Biochemist: Which surface does this minibinder cover on its target, a universal stress protein from Bilophila?

The target sequence is MEVKKILCAVDLEDTIAPSVEYAKMMASMTGASILVAYVIPAHTPYEDVYLSVNNQPNEVNNPNETIQKSMNALLAEQFAGMDATGVILVGRPSEELVKLAEEKGANLIVMGTHGRAGFDRLLFGSVAHEVVRAAPCPVMTVRPLMPKK

The starting binder is MKKVKVKVYFEAEGVQVELFALLLVDEGEEVDPFLDLEKPNFSKKNKEIEKELYEGKEFFEKIFKKYAEKKEKKNQ

This is the structural model for those sequences.
């Protein structure tokens, strides 16, 4: 099995993400490059804002700038010295992740299983479930086991 | 024959890995959509697919084992 490009899906709201740790491990063992992807949900002003992009230069609040800053910090803190590129997408998370994997030729997707609430087995978030069903490559869904860092 | 997408899973070193496979299926043949790779039951026509899945499983298990050993050595 050859892994040349890993798509690592992240949630920039939660910096404790075992998906990041496992994507880094996989890359170090395989020599693969990493695409670190965050998807802004489909119903966001920025999908519509491209038609009115110049309204933002004089306004105070720019959500894309904040998200980009968070991505840059993650790359600097977690992926320093690695071949890793940050990608911010807008749309439905599962659809955008699958599309990115196809477009960039990802050989492995690594993502978390958001929102486990005491269910007894293979329950994971709707995003992960949809990605597993539609992805063009293997998907590693990482379930945290209460890390002791 | 047709290809049917199935979900294939295994667990290694406390991490659950979920893969997919495109199985070759005859018309009228039923296929379990949810396969435990640790308890295999692949038909003869899927032997090549089965081999690839086990090679993939061994690949992940080797990496996860090295990762688990690193965590234990840290002791932190």
């Amino acid at each position: 099995m050859e892994v040349k490009k890993i798509l690592c899906a992240v949630d920039l709201e939660d910096t404790i993400a075992p998906s990041v740790e496992y994507a880094k491990m996989m890359a170090s063992m395989t020599g693969a490059s990493i695409l670190v992807a965050y998807v802004i949900p489909a119903h966001t002003p920025y999908e519509d804002v491209y038609l009115s992009v110049n309204n933002q230069p004089n306004e105070v609040n720019n959500p894309n700038e904040t998200i980009q800053k968070s991505m840059n910090a993650l790359l600097a803190e977690q992926f320093a010295g690695m071949d890793a590129t940050g990608v911010i997408l807008v749309g439905r998370p599962s659809e955008e992740l699958v599309k990115l994997a196809e477009e960039k030729g990802a050989n492995l997707i690594v993502m978390g299983t958001h929102g486990r609430a005491g269910f007894d087995r293979l329950l994971f978030g709707s995003v992960a479930h949809e990605v597993v069903r539609a992805a063009p490559c293997p998907v590693m869904t990482v379930r945290p086991l209460m890390p002791k860092k | 024959m047709k290809k049917v997408k199935v979900k294939v899973y295994f667990e290694a070193e406390g991490v659950q890995v979920e893969l997919f496979a495109l199985l070759l299926v005859d018309e009228g043949e039923e296929v379990d959509p949810f396969l435990d790779l640790e308890k295999p039951n692949f038909s003869k026509k899927n032997k090549e697919i089965e081999k690839e899945l086990y090679e993939g499983k061994e690949f992940f298990e080797k990496i996860f084992k090295k990762y688990a050993e690193k965590k234990e050595k840290k002791n932190q």

Structural biologist: It covers a largely hydrophobic patch of helix, strand and adjoining loops. The structures and binding changes I describe all come from computation, not measurement.

Biochemist: Binder F20 lies against the target loop from A135 to P138. What does F20G do?

Structural biologist: This candidate is expected to be a stronger binder and becomes the working design. Glycine makes no lasting contact, so perhaps the rigid ring fits that loop poorly.

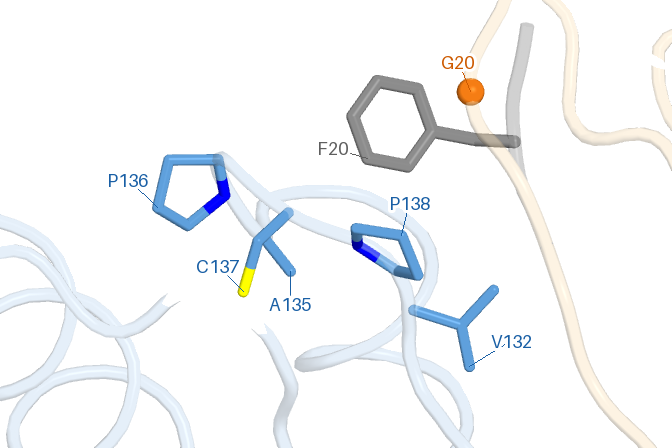
F20G beside target A135 to P138, with the old side chain gray, the new residue orange and the target blue. Each close-up shows one of several predicted models, with close polar atoms joined by dashes; some don't hold up in repeat predictions, and the text doesn't count them.

Biochemist: In the binder helix, F59 touches target M1 and V3. What about F59Q?

Structural biologist: It is computed to be unfavorable, so F59 stays. Glutamine hydrogen-bonds to the M1 backbone but loses V3, and binder K66 leaves target M29. A polar bond probably cannot replace the ring's hydrophobic packing.

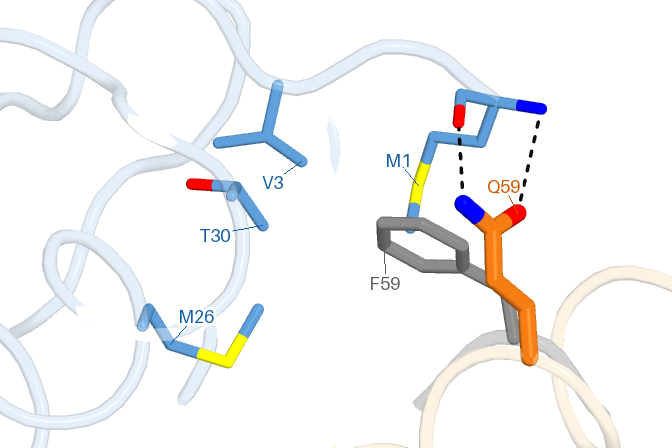
F59Q near target M1 and V3.

Biochemist: And K7L with L19F? Binder K7 hydrogen-bonds to the target's V132 backbone, while L19 rests on target P138.

Structural biologist: Predicted binding is about the same, and neither is kept. L7 trades the bond for nonpolar contact with V132, and F19 still meets P138, apparently gaining nothing from its size.

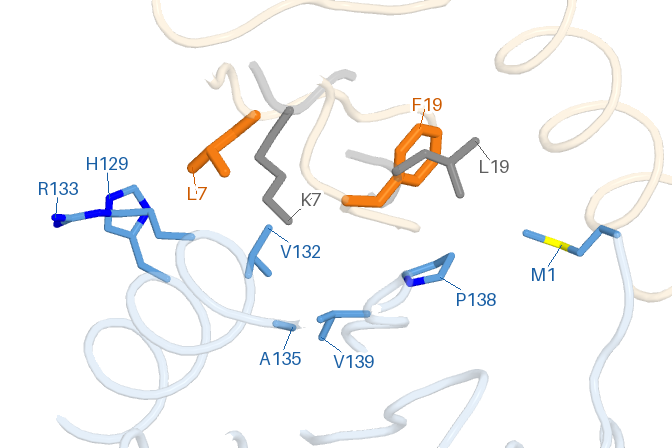
K7L and L19F near target V132 and P138.

Biochemist: V17, on the binder's second strand, sits against target M140. How does V17S fare?

Structural biologist: It is expected to be a far weaker binder and is dropped. No reliable bound arrangement emerges, but a small hydroxyl side chain is plausibly a poor partner for methionine.

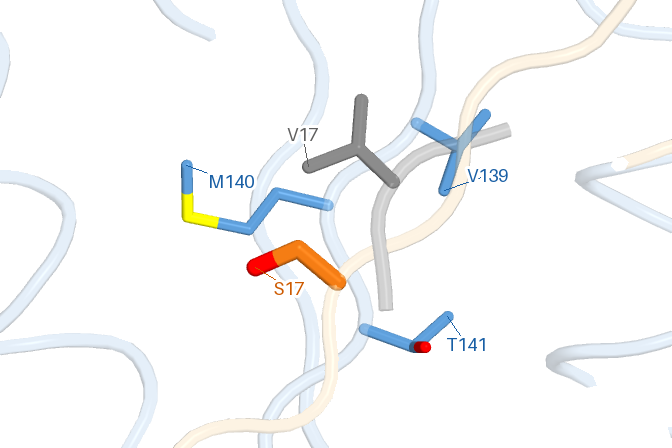
V17S beside target V139, M140 and T141.

Biochemist: Nearby, binder V15 contacts target Y22 and M140. What about V15N?

Structural biologist: The mutation is computed to be unfavorable, so valine remains. The binder's placement is again uncertain; I suspect an amide is costly to bury between those side chains.

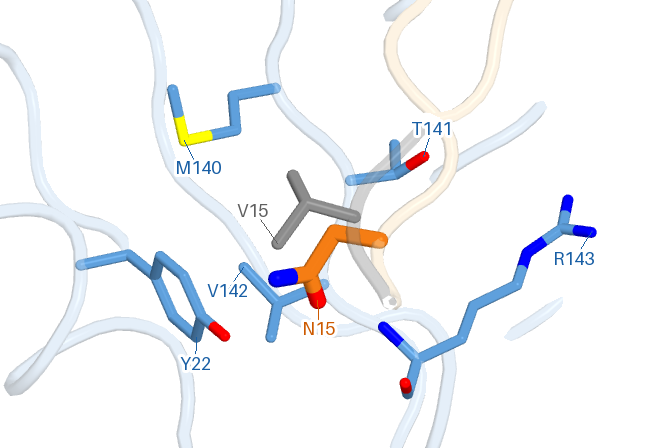
V15N laid onto the earlier design's pose, near target Y22 and M140.

Biochemist: Binder F60 reaches target M1, M26, L108 and M140. What happens with F60I?

Structural biologist: A weaker binder is expected, and F60 stays. Isoleucine holds M1 and M140 but loses M26 and L108, suggesting that this site needs reach as well as hydrophobicity.

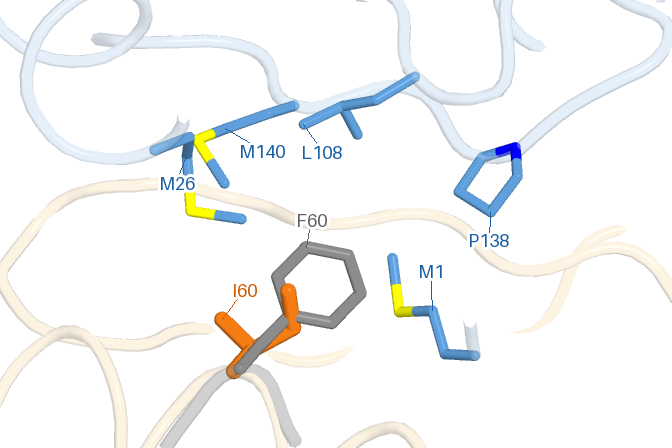
F60I among target M1, M26, L108 and M140.

Biochemist: Binder E18 touches target V132 and pairs its backbone with target V139. And E18S?

Structural biologist: That is computed to be highly favorable, and it joins the working design. Serine keeps the backbone bond and gives up V132, so contacts alone don't explain the gain. It may avoid the cost of stripping water from a carboxylate beside a nonpolar surface.

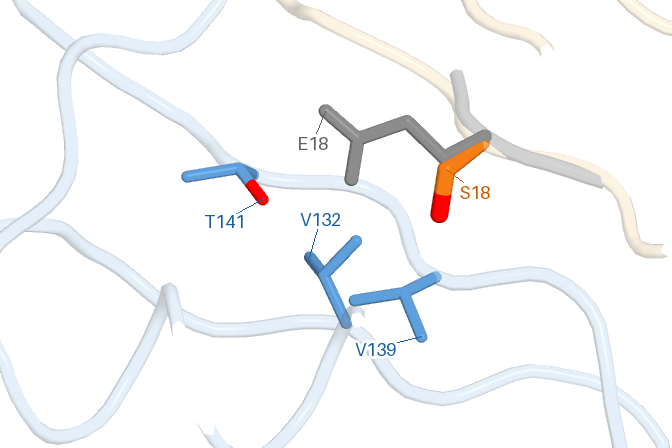
E18S beside target V132 and V139.

Biochemist: What about K7A, G20P and K70E together? Binder K7 now bonds to the target backbone at V132 and A135 and touches R133; G20 and K70 have no stable partners.

Structural biologist: This candidate is expected to be a stronger binder, and all three carry forward. A7 meets target V132, P20 rests on C137 and P138, and E70 grazes M29. Binder K5 gains bonds to the target's A134 and A135 backbone, and binder S18 reaches V132, while binder G14 loses its backbone bond to target R143. Compact proline may suit the loop, but no single mutation can take the credit.

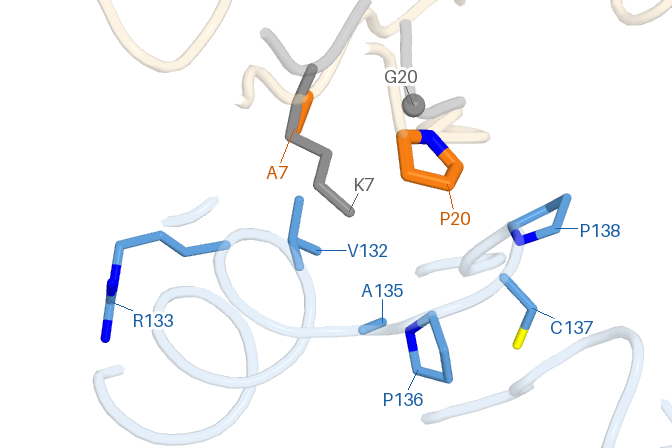
K7A and G20P near target V132, C137 and P138.

Biochemist: Binder Q16 contacts target L122 and pairs with the T141 backbone. What does Q16L change?

Structural biologist: It is computed to be neutral, so Q16 stays. Leucine shifts to target F124 and preserves the pairing, which probably matters more than the side chain.

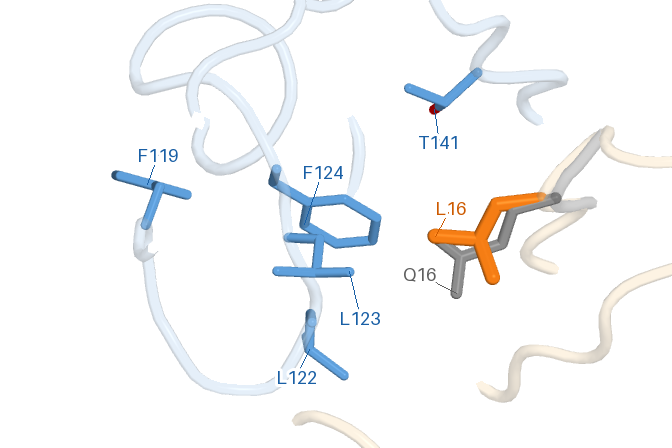
Q16L near target L122, F124 and T141.

Biochemist: The binder's loop residues P33 and P40 make no persistent target contact. How about P33W with P40F?

Structural biologist: The pair is computed to be favorable and enters the working design. W33 covers target H129, V132 and R133, while binder A7 loses V132 and binder F34 loses H129 and R133. F40 finds no steady partner. The broad indole against the target helix is the likelier cause, though the mutations aren't separated.

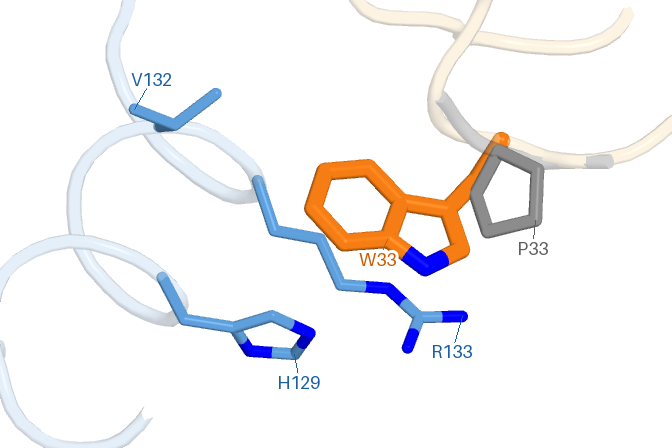
P33W beside target H129, V132 and R133.

Biochemist: And G14F with P20R? Binder G14 brushes target R143, and P20 sits on target C137 and P138.

Structural biologist: Expected binding is essentially unchanged, and neither is adopted. F14 pairs its backbone with R143; R20 touches C137 and bonds to the target backbone at V132, R133 and A135. Losses may offset this: binder K5, E13 and F60 release target A134, Y22 and P138, respectively.

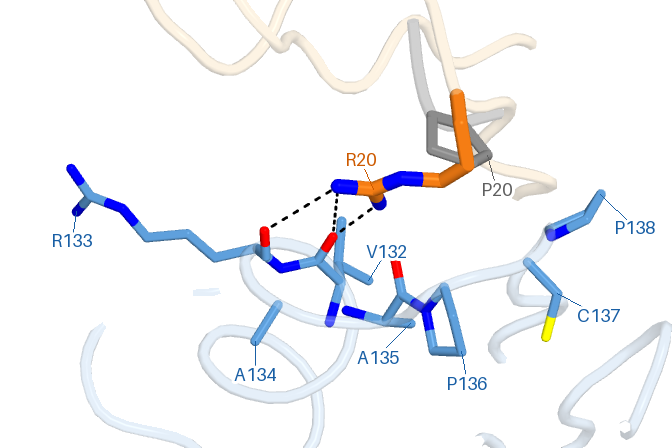
P20R beside target V132 through P138.

Biochemist: Binder V15 now nestles among target Y22, M140 and V142. What about V15Y?

Structural biologist: It makes little computed difference, so valine stays. Tyrosine keeps Y22 and M140 but not V142. Binder F64 gains contact with Y22, while binder E13 loses its bond there. The site seems to tolerate a ring without rewarding it.

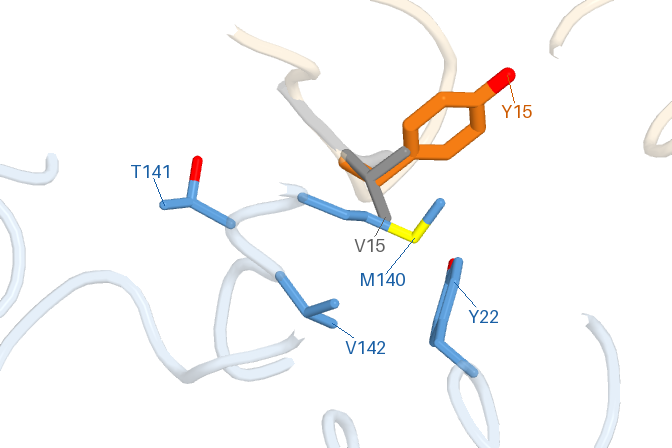
V15Y among target Y22, M140 and V142.

Biochemist: What of P20M with W33V? The proline contacts target C137 and P138, the tryptophan H129, V132 and R133.

Structural biologist: This candidate is expected to be a weaker binder and is set aside. M20 moves to V132, and V33 only skims R133. Binder F34 regains H129 and R133, while binder K5 loses target A134. Poorer coverage of the helix, the loop or both could be responsible.

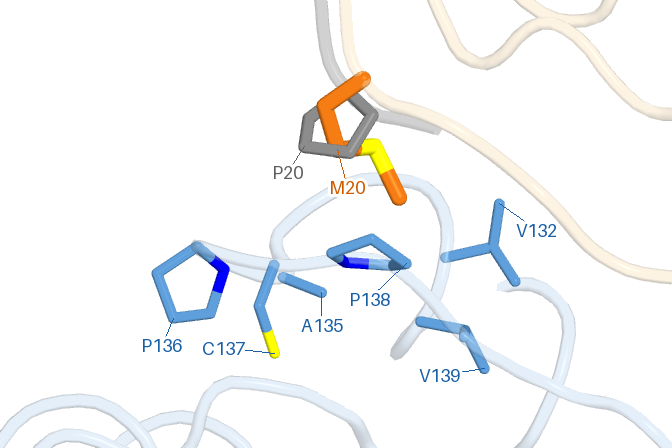
P20M near target V132, C137 and P138.

Biochemist: Binder K5 bonds to the target's A134 backbone, and the backbone of binder E13 to target Y22. How do K5F and E13M fare?

Structural biologist: Together they are computed to be neutral and aren't retained. F5 lightly touches target R133 and A135. M13 keeps the Y22 bond, which presumably needs no particular side chain.

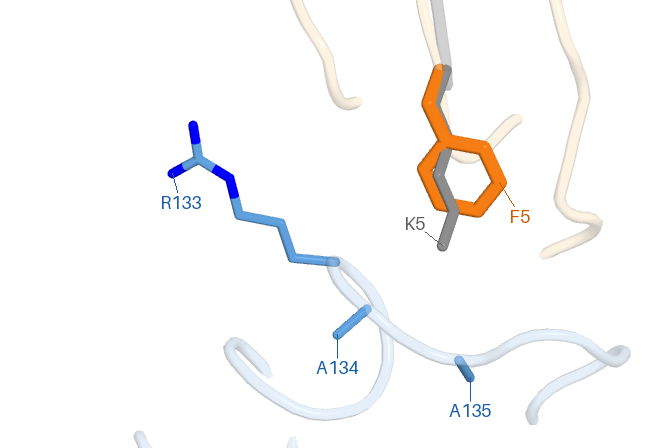
K5F near target R133, A134 and A135.

Biochemist: What about V15L, at the valine touching target Y22, M140 and V142?

Structural biologist: A comparable binder is expected, so V15 remains. Leucine keeps only Y22; binder E13 loses its Y22 bond, and binder Y67 gains one to target E21. Taken with tyrosine and asparagine, this suggests that nonpolar surface matters more here than exact shape.

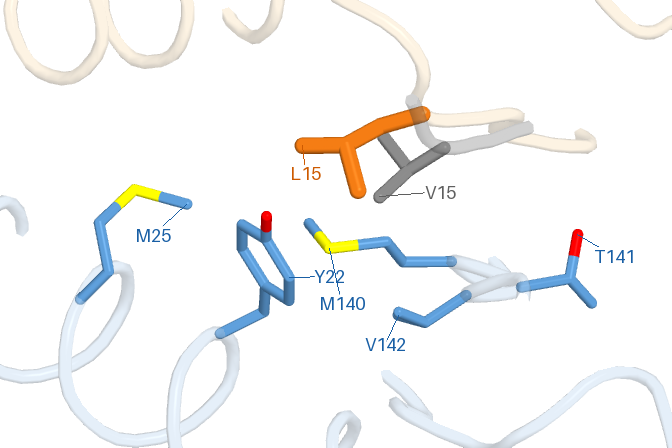
V15L near target Y22, M140 and V142.

Biochemist: And K5Q, replacing the lysine bonded to target A134?

Structural biologist: Predicted binding hardly moves, and lysine stays. Glutamine has no lasting contact, and binder E11 loses its salt bridge to target R143, so neither interaction appears essential.

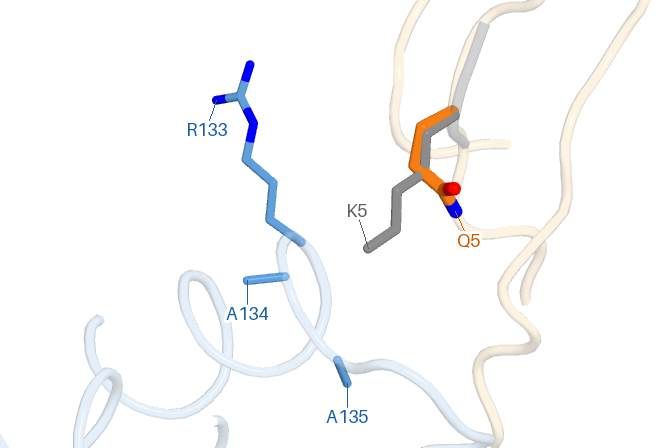
K5Q near target R133, A134 and A135.

Biochemist: Which design comes out best overall?

Structural biologist: The one carrying K7A, E18S, F20P, P33W, P40F and K70E. It is expected to be a far stronger binder than the start, with a confidently modelled interface.

Its sequence is MKKVKVAVYFEAEGVQVSLPALLLVDEGEEVDWFLDLEKFNFSKKNKEIEKELYEGKEFFEKIFKKYAEEKEKKNQ

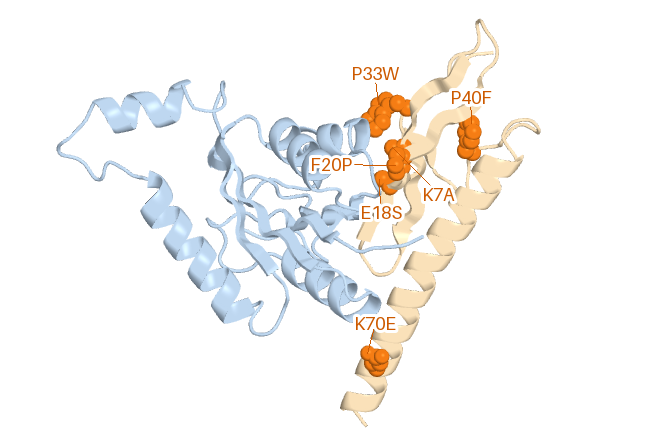
The final complex, with the target pale blue, the binder pale orange and side chains that differ from the start as orange spheres.

Biochemist: So what does this target want from a binder?

Structural biologist: The predictions favor a strand whose backbone pairs with target V139 and T141, with hydrophobic side chains at binder positions 15 and 17 over target Y22 and M140. They prefer small, uncharged serine at binder 18, and phenylalanines at 59 and 60 against the patch formed by target M1, V3, M26 and L108. Binder proline 20 on the target loop and tryptophan 33 on the target helix are favored too, though only as parts of combined mutations. The predictions argue against small polar residues at binder 15 or 17, glutamate at 18, phenylalanine at 20, and giving up the rings at 59 and 60.